# A minibinder against NA from *Lawsonia intracellularis*

The target is a *Lawsonia intracellularis* protein designated NA.

Target sequence: MSMAIKIIEHSPFCIVKIIDSLSIENAIAIQQELENIFVTSVTLGELVLDLSNVQNVDFSGIGGVIAALFFARAKGITVILYRPTKHIQEIMWKMQTNNLFPLILSEEELIIHALNS

Starting binder sequence: LKDIAVEVEKDGKKILIPASMTEKRVAASIFLQDKDGNKTFIGFFQVKGKSDKALEELEEKLKKAIEGLSEEDRKLGEEAIKELIKKLREAR

Structure prediction before any mutation:
Amino acid sequence: MSMAIKIIEHSPFCIVKIIDSLSIENAIAIQQELENIFVTSVTLGELVLDLSNVQNVDFSGIGGVIAALFFARAKGITVILYRPTKHIQEIMWKMQTNNLFPLILSEEELIIHALNS
Amino acid sequence: LKDIAVEVEKDGKKILIPASMTEKRVAASIFLQDKDGNKTFIGFFQVKGKSDKALEELEEKLKKAIEGLSEEDRKLGEEAIKELIKKLREAR
């Protein structure tokens, strides 16, 4: 189990939380662990990636996550980003990747999303 | 740590290659944006170090990743890759 990733909740979707920095130093490890999570569940239909505790990011950290999220999309998994920090949003905007995946910015929005699922 | 990106555009299509470099590693993502504005992820690659050999390895990985694109898109990708490697050499 990676110290960088934690599976927090499984209802009604899989919530995966990144609890470390997201940078060139761990981008490959995070990508591989996320992809392994996706491969081990053939019934996983929706993934919520919780980015609320990620403070240190660079282009490569975001790049590794995006690679894993495109892998999930190719498997038919719906991906939603949850509460990216301001810094993550700035980096994604600079990379022109800020519109690739839908965002949920609050717990209230997540609850509403869950009720409509 | 340095974040460097290159963008090359022709005929409404765009190749974007954001990269990060430290003393120990270089990593890059490569995207293609088509004429309708849709972005496709092509690949994400990392190499150890930032030596000339490391940058040559990164260049080879990026070039291999674009081999499956149309001839026009591949040529645009090669231009963007060459510019990225130049910028990485200048920044290290």

All structures and binding effects described here are predictions drawn from modelled interfaces, not measurements.

## Around target Asp58 and Phe59

Introducing L1A+A19G+M21L into the starting binder leaves its predicted affinity about the same. Ala1, in the binder's terminal loop, meets target Asp58 as leucine does, while positions 19 and 21 on strand 2 only graze the target either way. Binder Ser20 loses hydrogen bonds to target Phe59 and Ser60, perhaps offset by new contacts from binder Thr22 and Gln46 to target Ile24. The starting design remains the current lead.

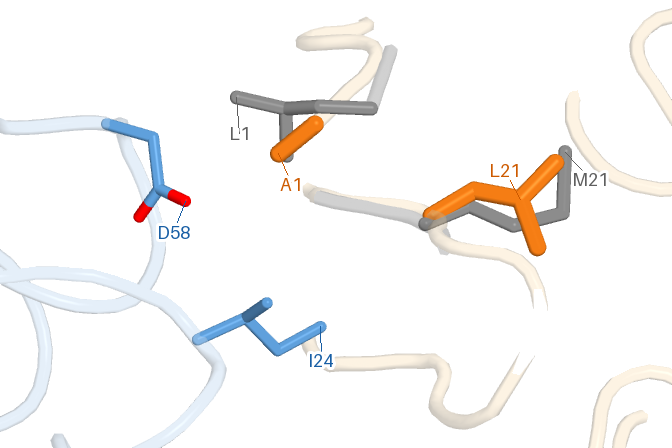
L1A and M21L beside target Ile24 and Asp58, with old side chains gray, new ones orange and target residues blue. In every panel, a dashed line is a polar contact in that particular model; the text counts only contacts that most of the models share.

In the D3E+R25Y+K39P variant, the modelled hold on the target is essentially unchanged. Glu3 on strand 1 keeps aspartate's hydrogen bond to the target Phe59 backbone and its like-charge approach to target Asp58. On strand 3, Tyr25 trades arginine's salt bridge with target Glu25 for packing. Pro39 on strand 4 retains target Leu100 but loses target Gln96, as does binder Glu7. These polar links appear dispensable in this combination, which is not kept.

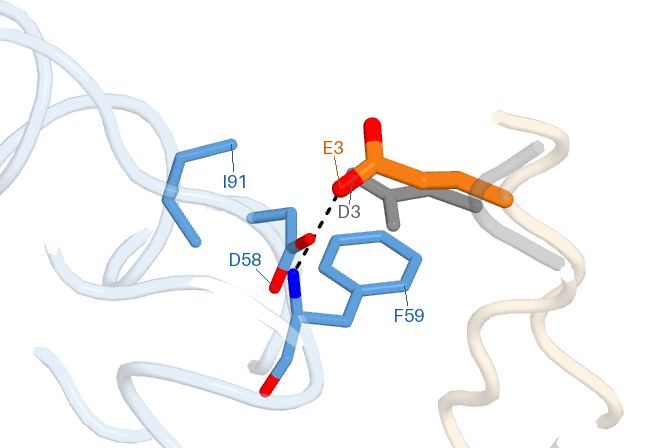
D3E near target Asp58, Phe59 and Ile91.

Upon D3L+S20G+F31E, the complex is predicted to form far less readily. No reliable pose emerges, so only the old contacts offer clues. Glycine lacks the hydroxyl with which binder Ser20 bonds to target Ser60, and Leu3 removes the charge beside target Asp58. Glutamate brings a charge to strand 3, where binder Phe31 lies against target Ile66 and Thr97. Any of these could contribute.

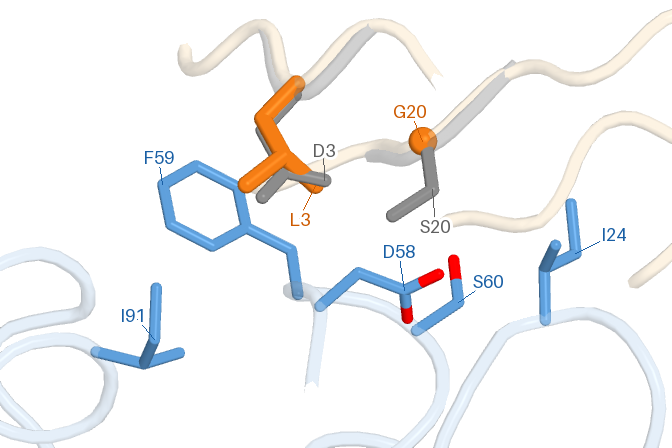
S20G and D3L, overlaid on the current lead's pose, with target Ile24, Asp58, Phe59 and Ser60.

## From target Gln96 to Ile28

Introducing L1F+K39R greatly decreases predicted affinity. Binder Phe1 still touches target Asp58, and Arg39, like lysine, lies along target Gln96 and Leu100 and bonds to the Gln96 backbone. The contacts do not explain the loss.

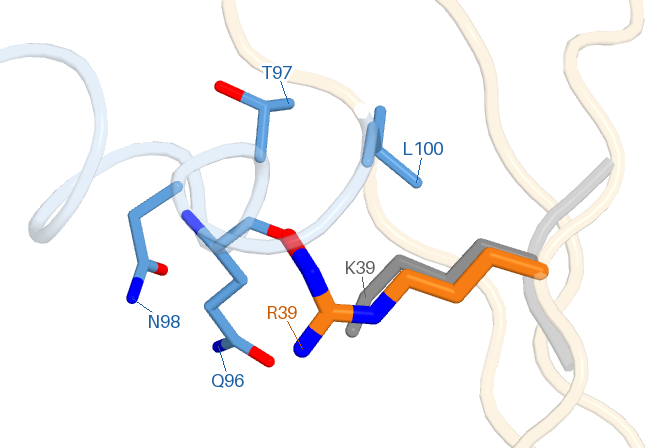
K39R beside target Gln96, Thr97 and Leu100.

In the K14R+F44W+Q46F variant, the computed hold is much weaker. Phe44, on binder strand 4, covers target Ala27, Ile28, Ser60, Gly63, Gly64 and Ala67, a helical surface whose mostly small side chains leave room for a ring. Tryptophan reaches target Gln31 but leaves Ser60, and binder Ser20 and Ala27 lose hydrogen bonds to that serine, so the larger ring may disturb the fit. However, Arg14 on strand 2 also loses lysine's bond to target Gln96, and Phe46 replaces a polar side chain against target Ile28.

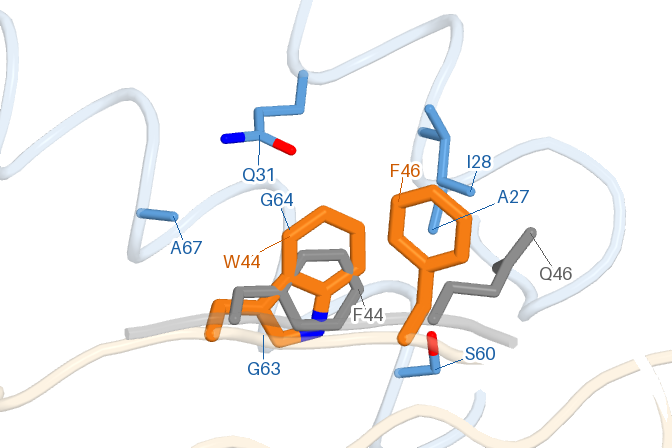
F44W and Q46F with target Ala27, Ile28, Gln31, Ser60, Gly63, Gly64 and Ala67.

Upon F31I+Q46E, the modelled complex forms less readily. Binder Ile31 keeps target Thr97 but no longer reaches Ile66, while Glu46 sets a charge against the nonpolar target Ile28. Binder Glu7 and Lys14 also lose their bonds to target Gln96. Reduced hydrophobic coverage and a poorly accommodated charge are both plausible causes.

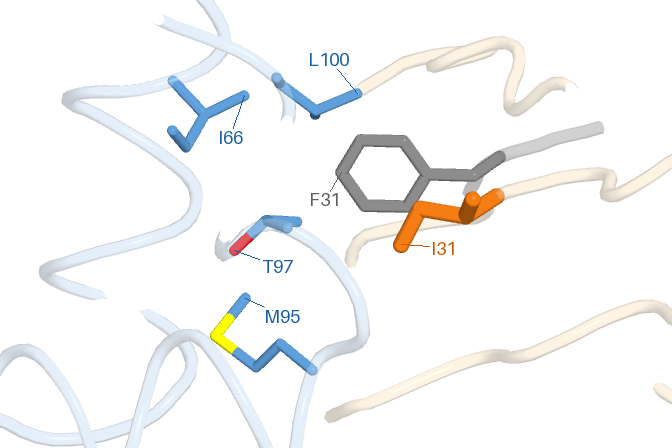
F31I among target Ile66, Met95, Thr97 and Leu100.

Introducing E7N+Q46R sharply lowers the expected affinity. The shorter Asn7 on strand 1 merely brushes target Gln96, to which glutamate hydrogen-bonds. Binder Arg46 stays against target Ile28 and adds a bond to the target Ile24 backbone. Since the Glu7 bond also disappears in the neutral second step, suspicion falls somewhat more on the charge at position 46.

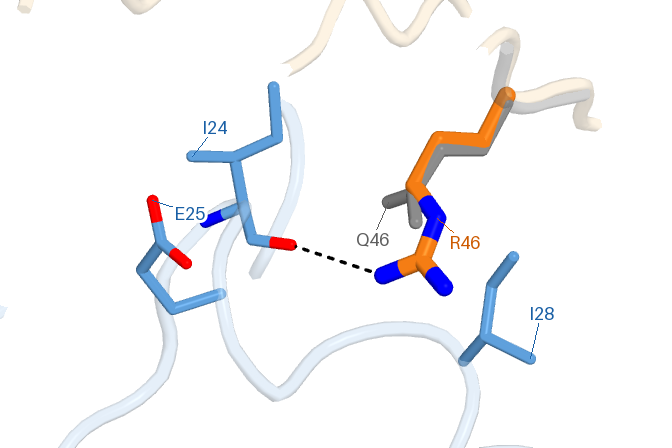
Q46R near target Ile24, Glu25 and Ile28.

## The nonpolar patch at target Phe70 and Met95

In the A19G+F31Y+F41P variant, the predicted hold is weaker. Binder Gly19 remains peripheral, and Tyr31 keeps phenylalanine's partners. On strand 4, Phe41 spans target Ile66, Ala67 and Phe70, whereas proline reaches only Phe70. Proline also lacks a backbone NH and may distort the strand, and binder Ala27 loses its backbone bond to target Ser60. F41P is a likely cause, though untested alone.

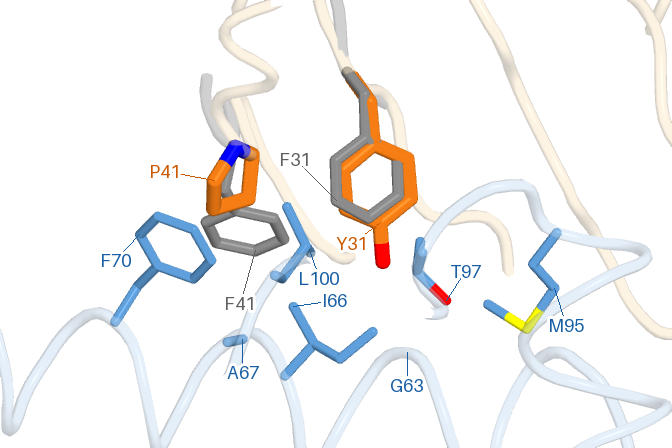
F31Y and F41P with target Ile66, Ala67, Phe70 and Thr97.

Upon P18F+F41L, the complex is predicted to form more readily. Phe18 on binder strand 2 meets target Phe59 and Met95, as proline does, but offers a broader nonpolar face and restores a backbone NH. Binder Leu41 keeps target Ala67 and Phe70 while giving up Ile66, and binder Lys14 loses its bond to target Gln96. Better burial at position 18 may outweigh these losses, although the two replacements cannot be separated. This variant becomes the current lead.

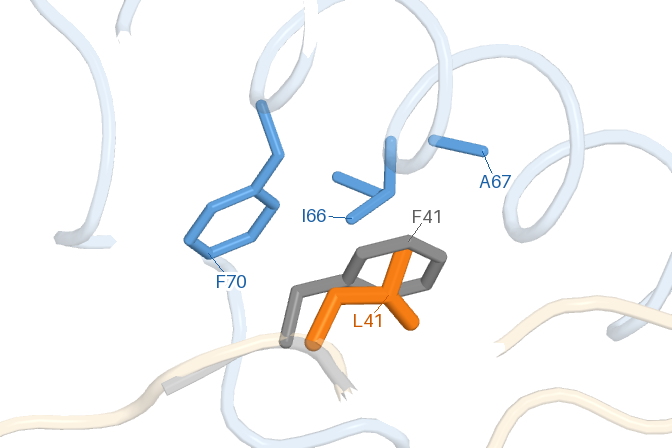
F41L beside target Ile66, Ala67 and Phe70.

Introducing D3L+F18S into this lead greatly reduces computed affinity. The variant has no dependable pose. Serine is small and polar, a poor substitute for the binder ring against target Phe59 and Met95. Yet D3L also appears in the third step, with a similar result, so losing binder Asp3 may matter too.

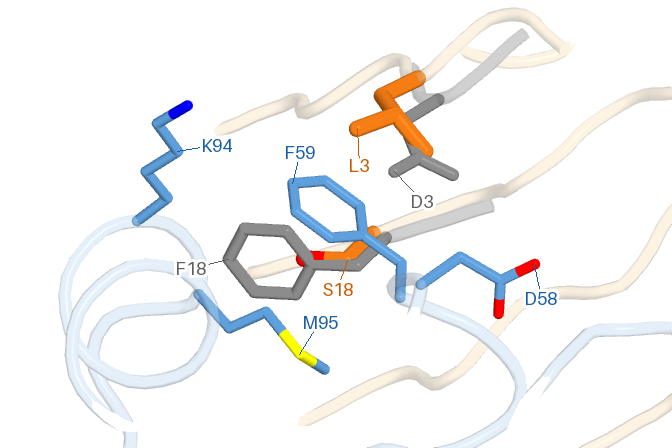
F18S and D3L near target Asp58, Phe59, Lys94 and Met95.

## Around target Ile24, Glu25 and Ser60

In the T22S+D36K+L84F variant, the modelled hold is stronger. Ser22 on binder strand 2 hydrogen-bonds to target Glu25, which threonine only skims. Binder Ser20 gains a bond to target Asp58 and binder Phe44 reaches target Gln31, while binder Asp3 loses its packing against Asp58 and its bond to the Phe59 backbone. Binder positions 36, in a loop, and 84, in helix 2, make no lasting target contact before or after. The new polar links may explain the gain, but indirect effects remain possible. All three replacements enter the current lead.

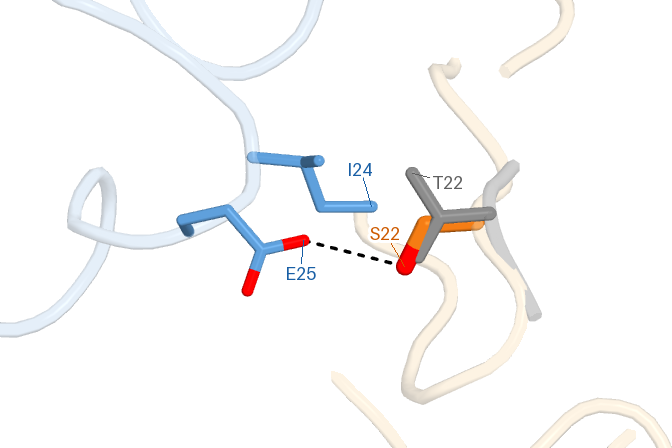
T22S beside target Ile24 and Glu25.

Upon A27V+K50N, the predicted complex forms about as readily. Val27 on binder strand 3 keeps alanine's contact with target Ile24 and its backbone bond to Ser60. It also leans against Ser60, which binder Phe44 ceases to touch, suggesting an even exchange. Binder loop position 50 has no steady target partner. The lead stands.

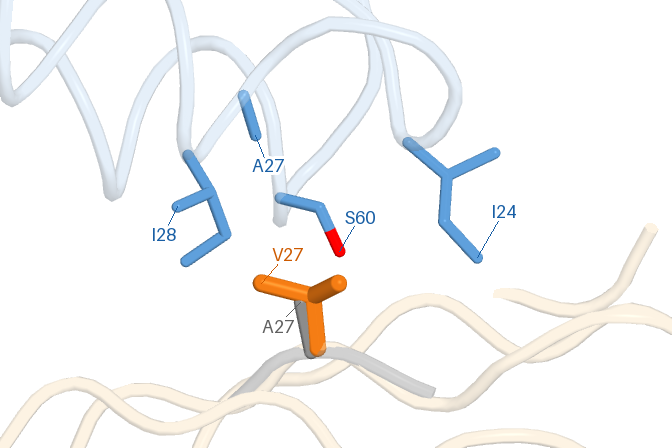
A27V with target Ile24, Ala27, Ile28 and Ser60.

Introducing D3R+L16Y+Q46M causes a large drop in predicted affinity. Arginine at binder position 3 might seem a natural partner for target Asp58, but no trustworthy pose is found. Tyr16 also enlarges a strand 2 residue that only grazes target Gln96, and Met46 removes the amide beside target Ile28. The cause is unresolved.

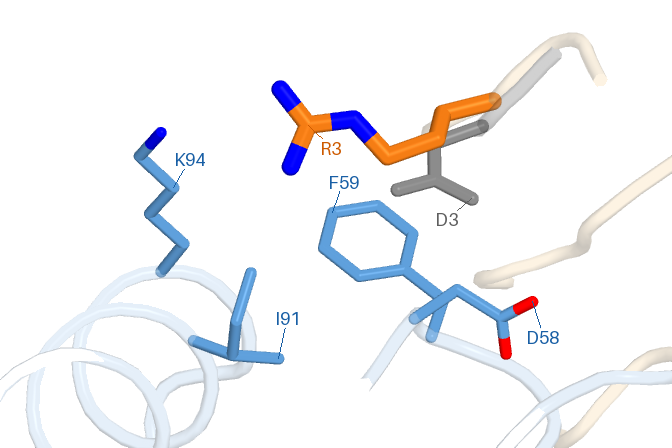
D3R near target Asp58, Phe59, Ile91 and Lys94.

In the L16I+V26G variant, the expected hold is far weaker. Both binder positions touch the target only lightly before and after, position 16 at Gln96 and position 26 around Ile24. Binder Ser20 loses its contact with target Ile24 and its bond to Asp58, although binder Phe18 and Ala27 gain contacts. Valine favors β-strands and glycine does not, so a loosened strand 3 is one possible explanation.

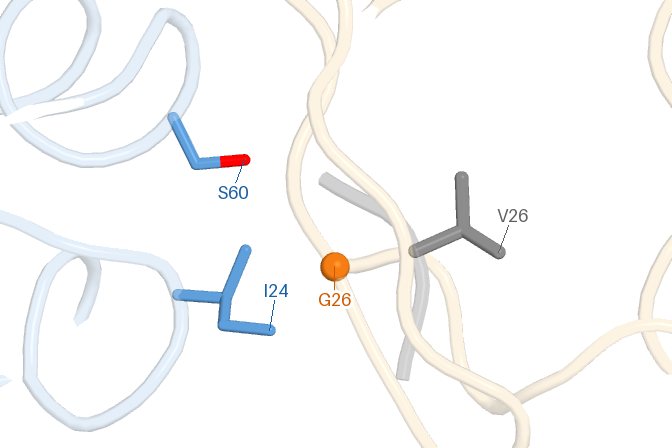
V26G beside target Ile24 and Ser60.

Upon F18E+F44T, the modelled complex forms much less readily. No convincing pose remains. Binder Glu18 would present a charge to target Phe59 and Met95, and Thr44 is probably too small to cover the surface around target Gly63 and Gly64. Both rings go at once, so their contributions cannot be told apart.

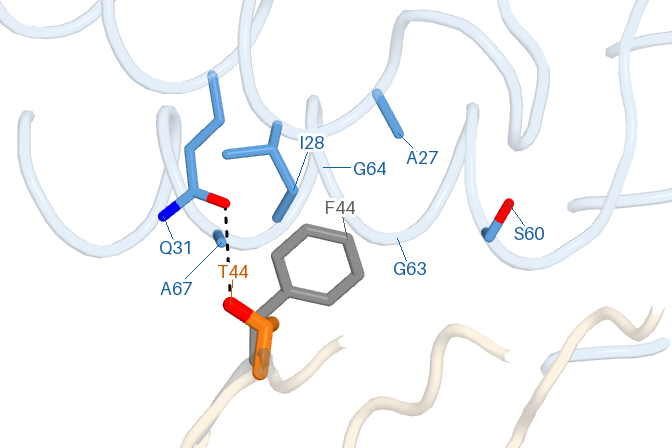
F44T with target Ala27, Ile28, Ser60, Gly63, Gly64 and Ala67.

Introducing R25K+I42V+K64R leaves computed affinity roughly unchanged. Binder Lys25 gives up the salt bridge to target Glu25 but lies against Ile24 and Glu25 and bonds to their backbone. Binder positions 42, on strand 4, and 64, in helix 1, have no steady target contact. Binder Phe44 slips away from target Ala27 and Ser60 at no evident net cost. These replacements are not kept.

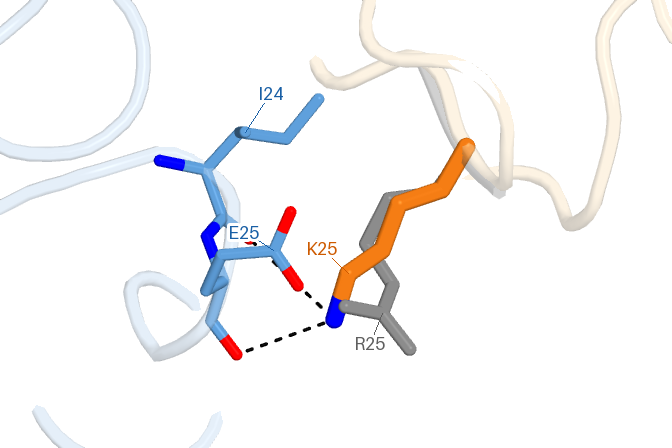
R25K beside target Ile24 and Glu25.

## The interface as a whole

The best design carries P18F+T22S+D36K+F41L+L84F. Its interface is modelled with confidence, and its predicted binding is far better than the starting binder's.

Final binder sequence: LKDIAVEVEKDGKKILIFASMSEKRVAASIFLQDKKGNKTLIGFFQVKGKSDKALEELEEKLKKAIEGLSEEDRKLGEEAIKEFIKKLREAR

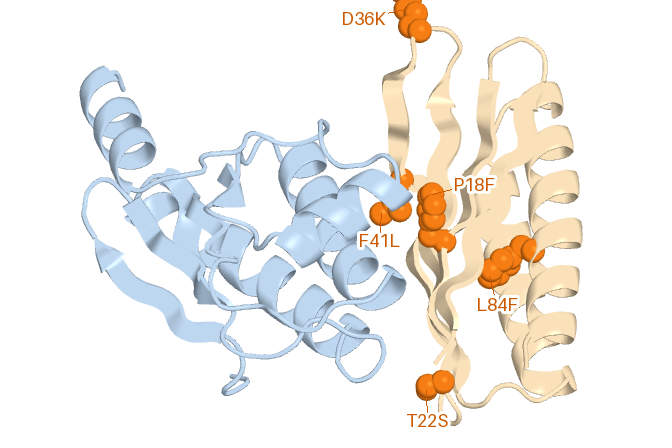
The whole final complex, with the target pale blue, the binder pale orange and side chains that differ from the start as orange spheres.

Because every step combines replacements, preferences at single positions are inferences. The predictions favor an intact β-sheet presenting nonpolar side chains. Binder Phe44 covers the surface around target Gly63 and Gly64, Phe18 meets target Phe59 and Met95, Phe31 meets target Ile66 and Thr97, and Leu41 meets target Ala67 and Phe70.

Around these, the models favor small hydroxyl groups, with binder Ser20 bonding to target Asp58 and Ser60, and binder Ser22 to target Glu25. They also favor keeping binder Gln46 beside target Ile28 and an acidic residue at binder position 3, despite the nearby like charge. Binder position 25 tolerates arginine, lysine or tyrosine, and position 27 alanine or valine.

The predictions argue against small polar or charged residues in place of the binder's interface rings, tryptophan at 44, a charge at 46, proline at 41, and glycine at 20 or 26.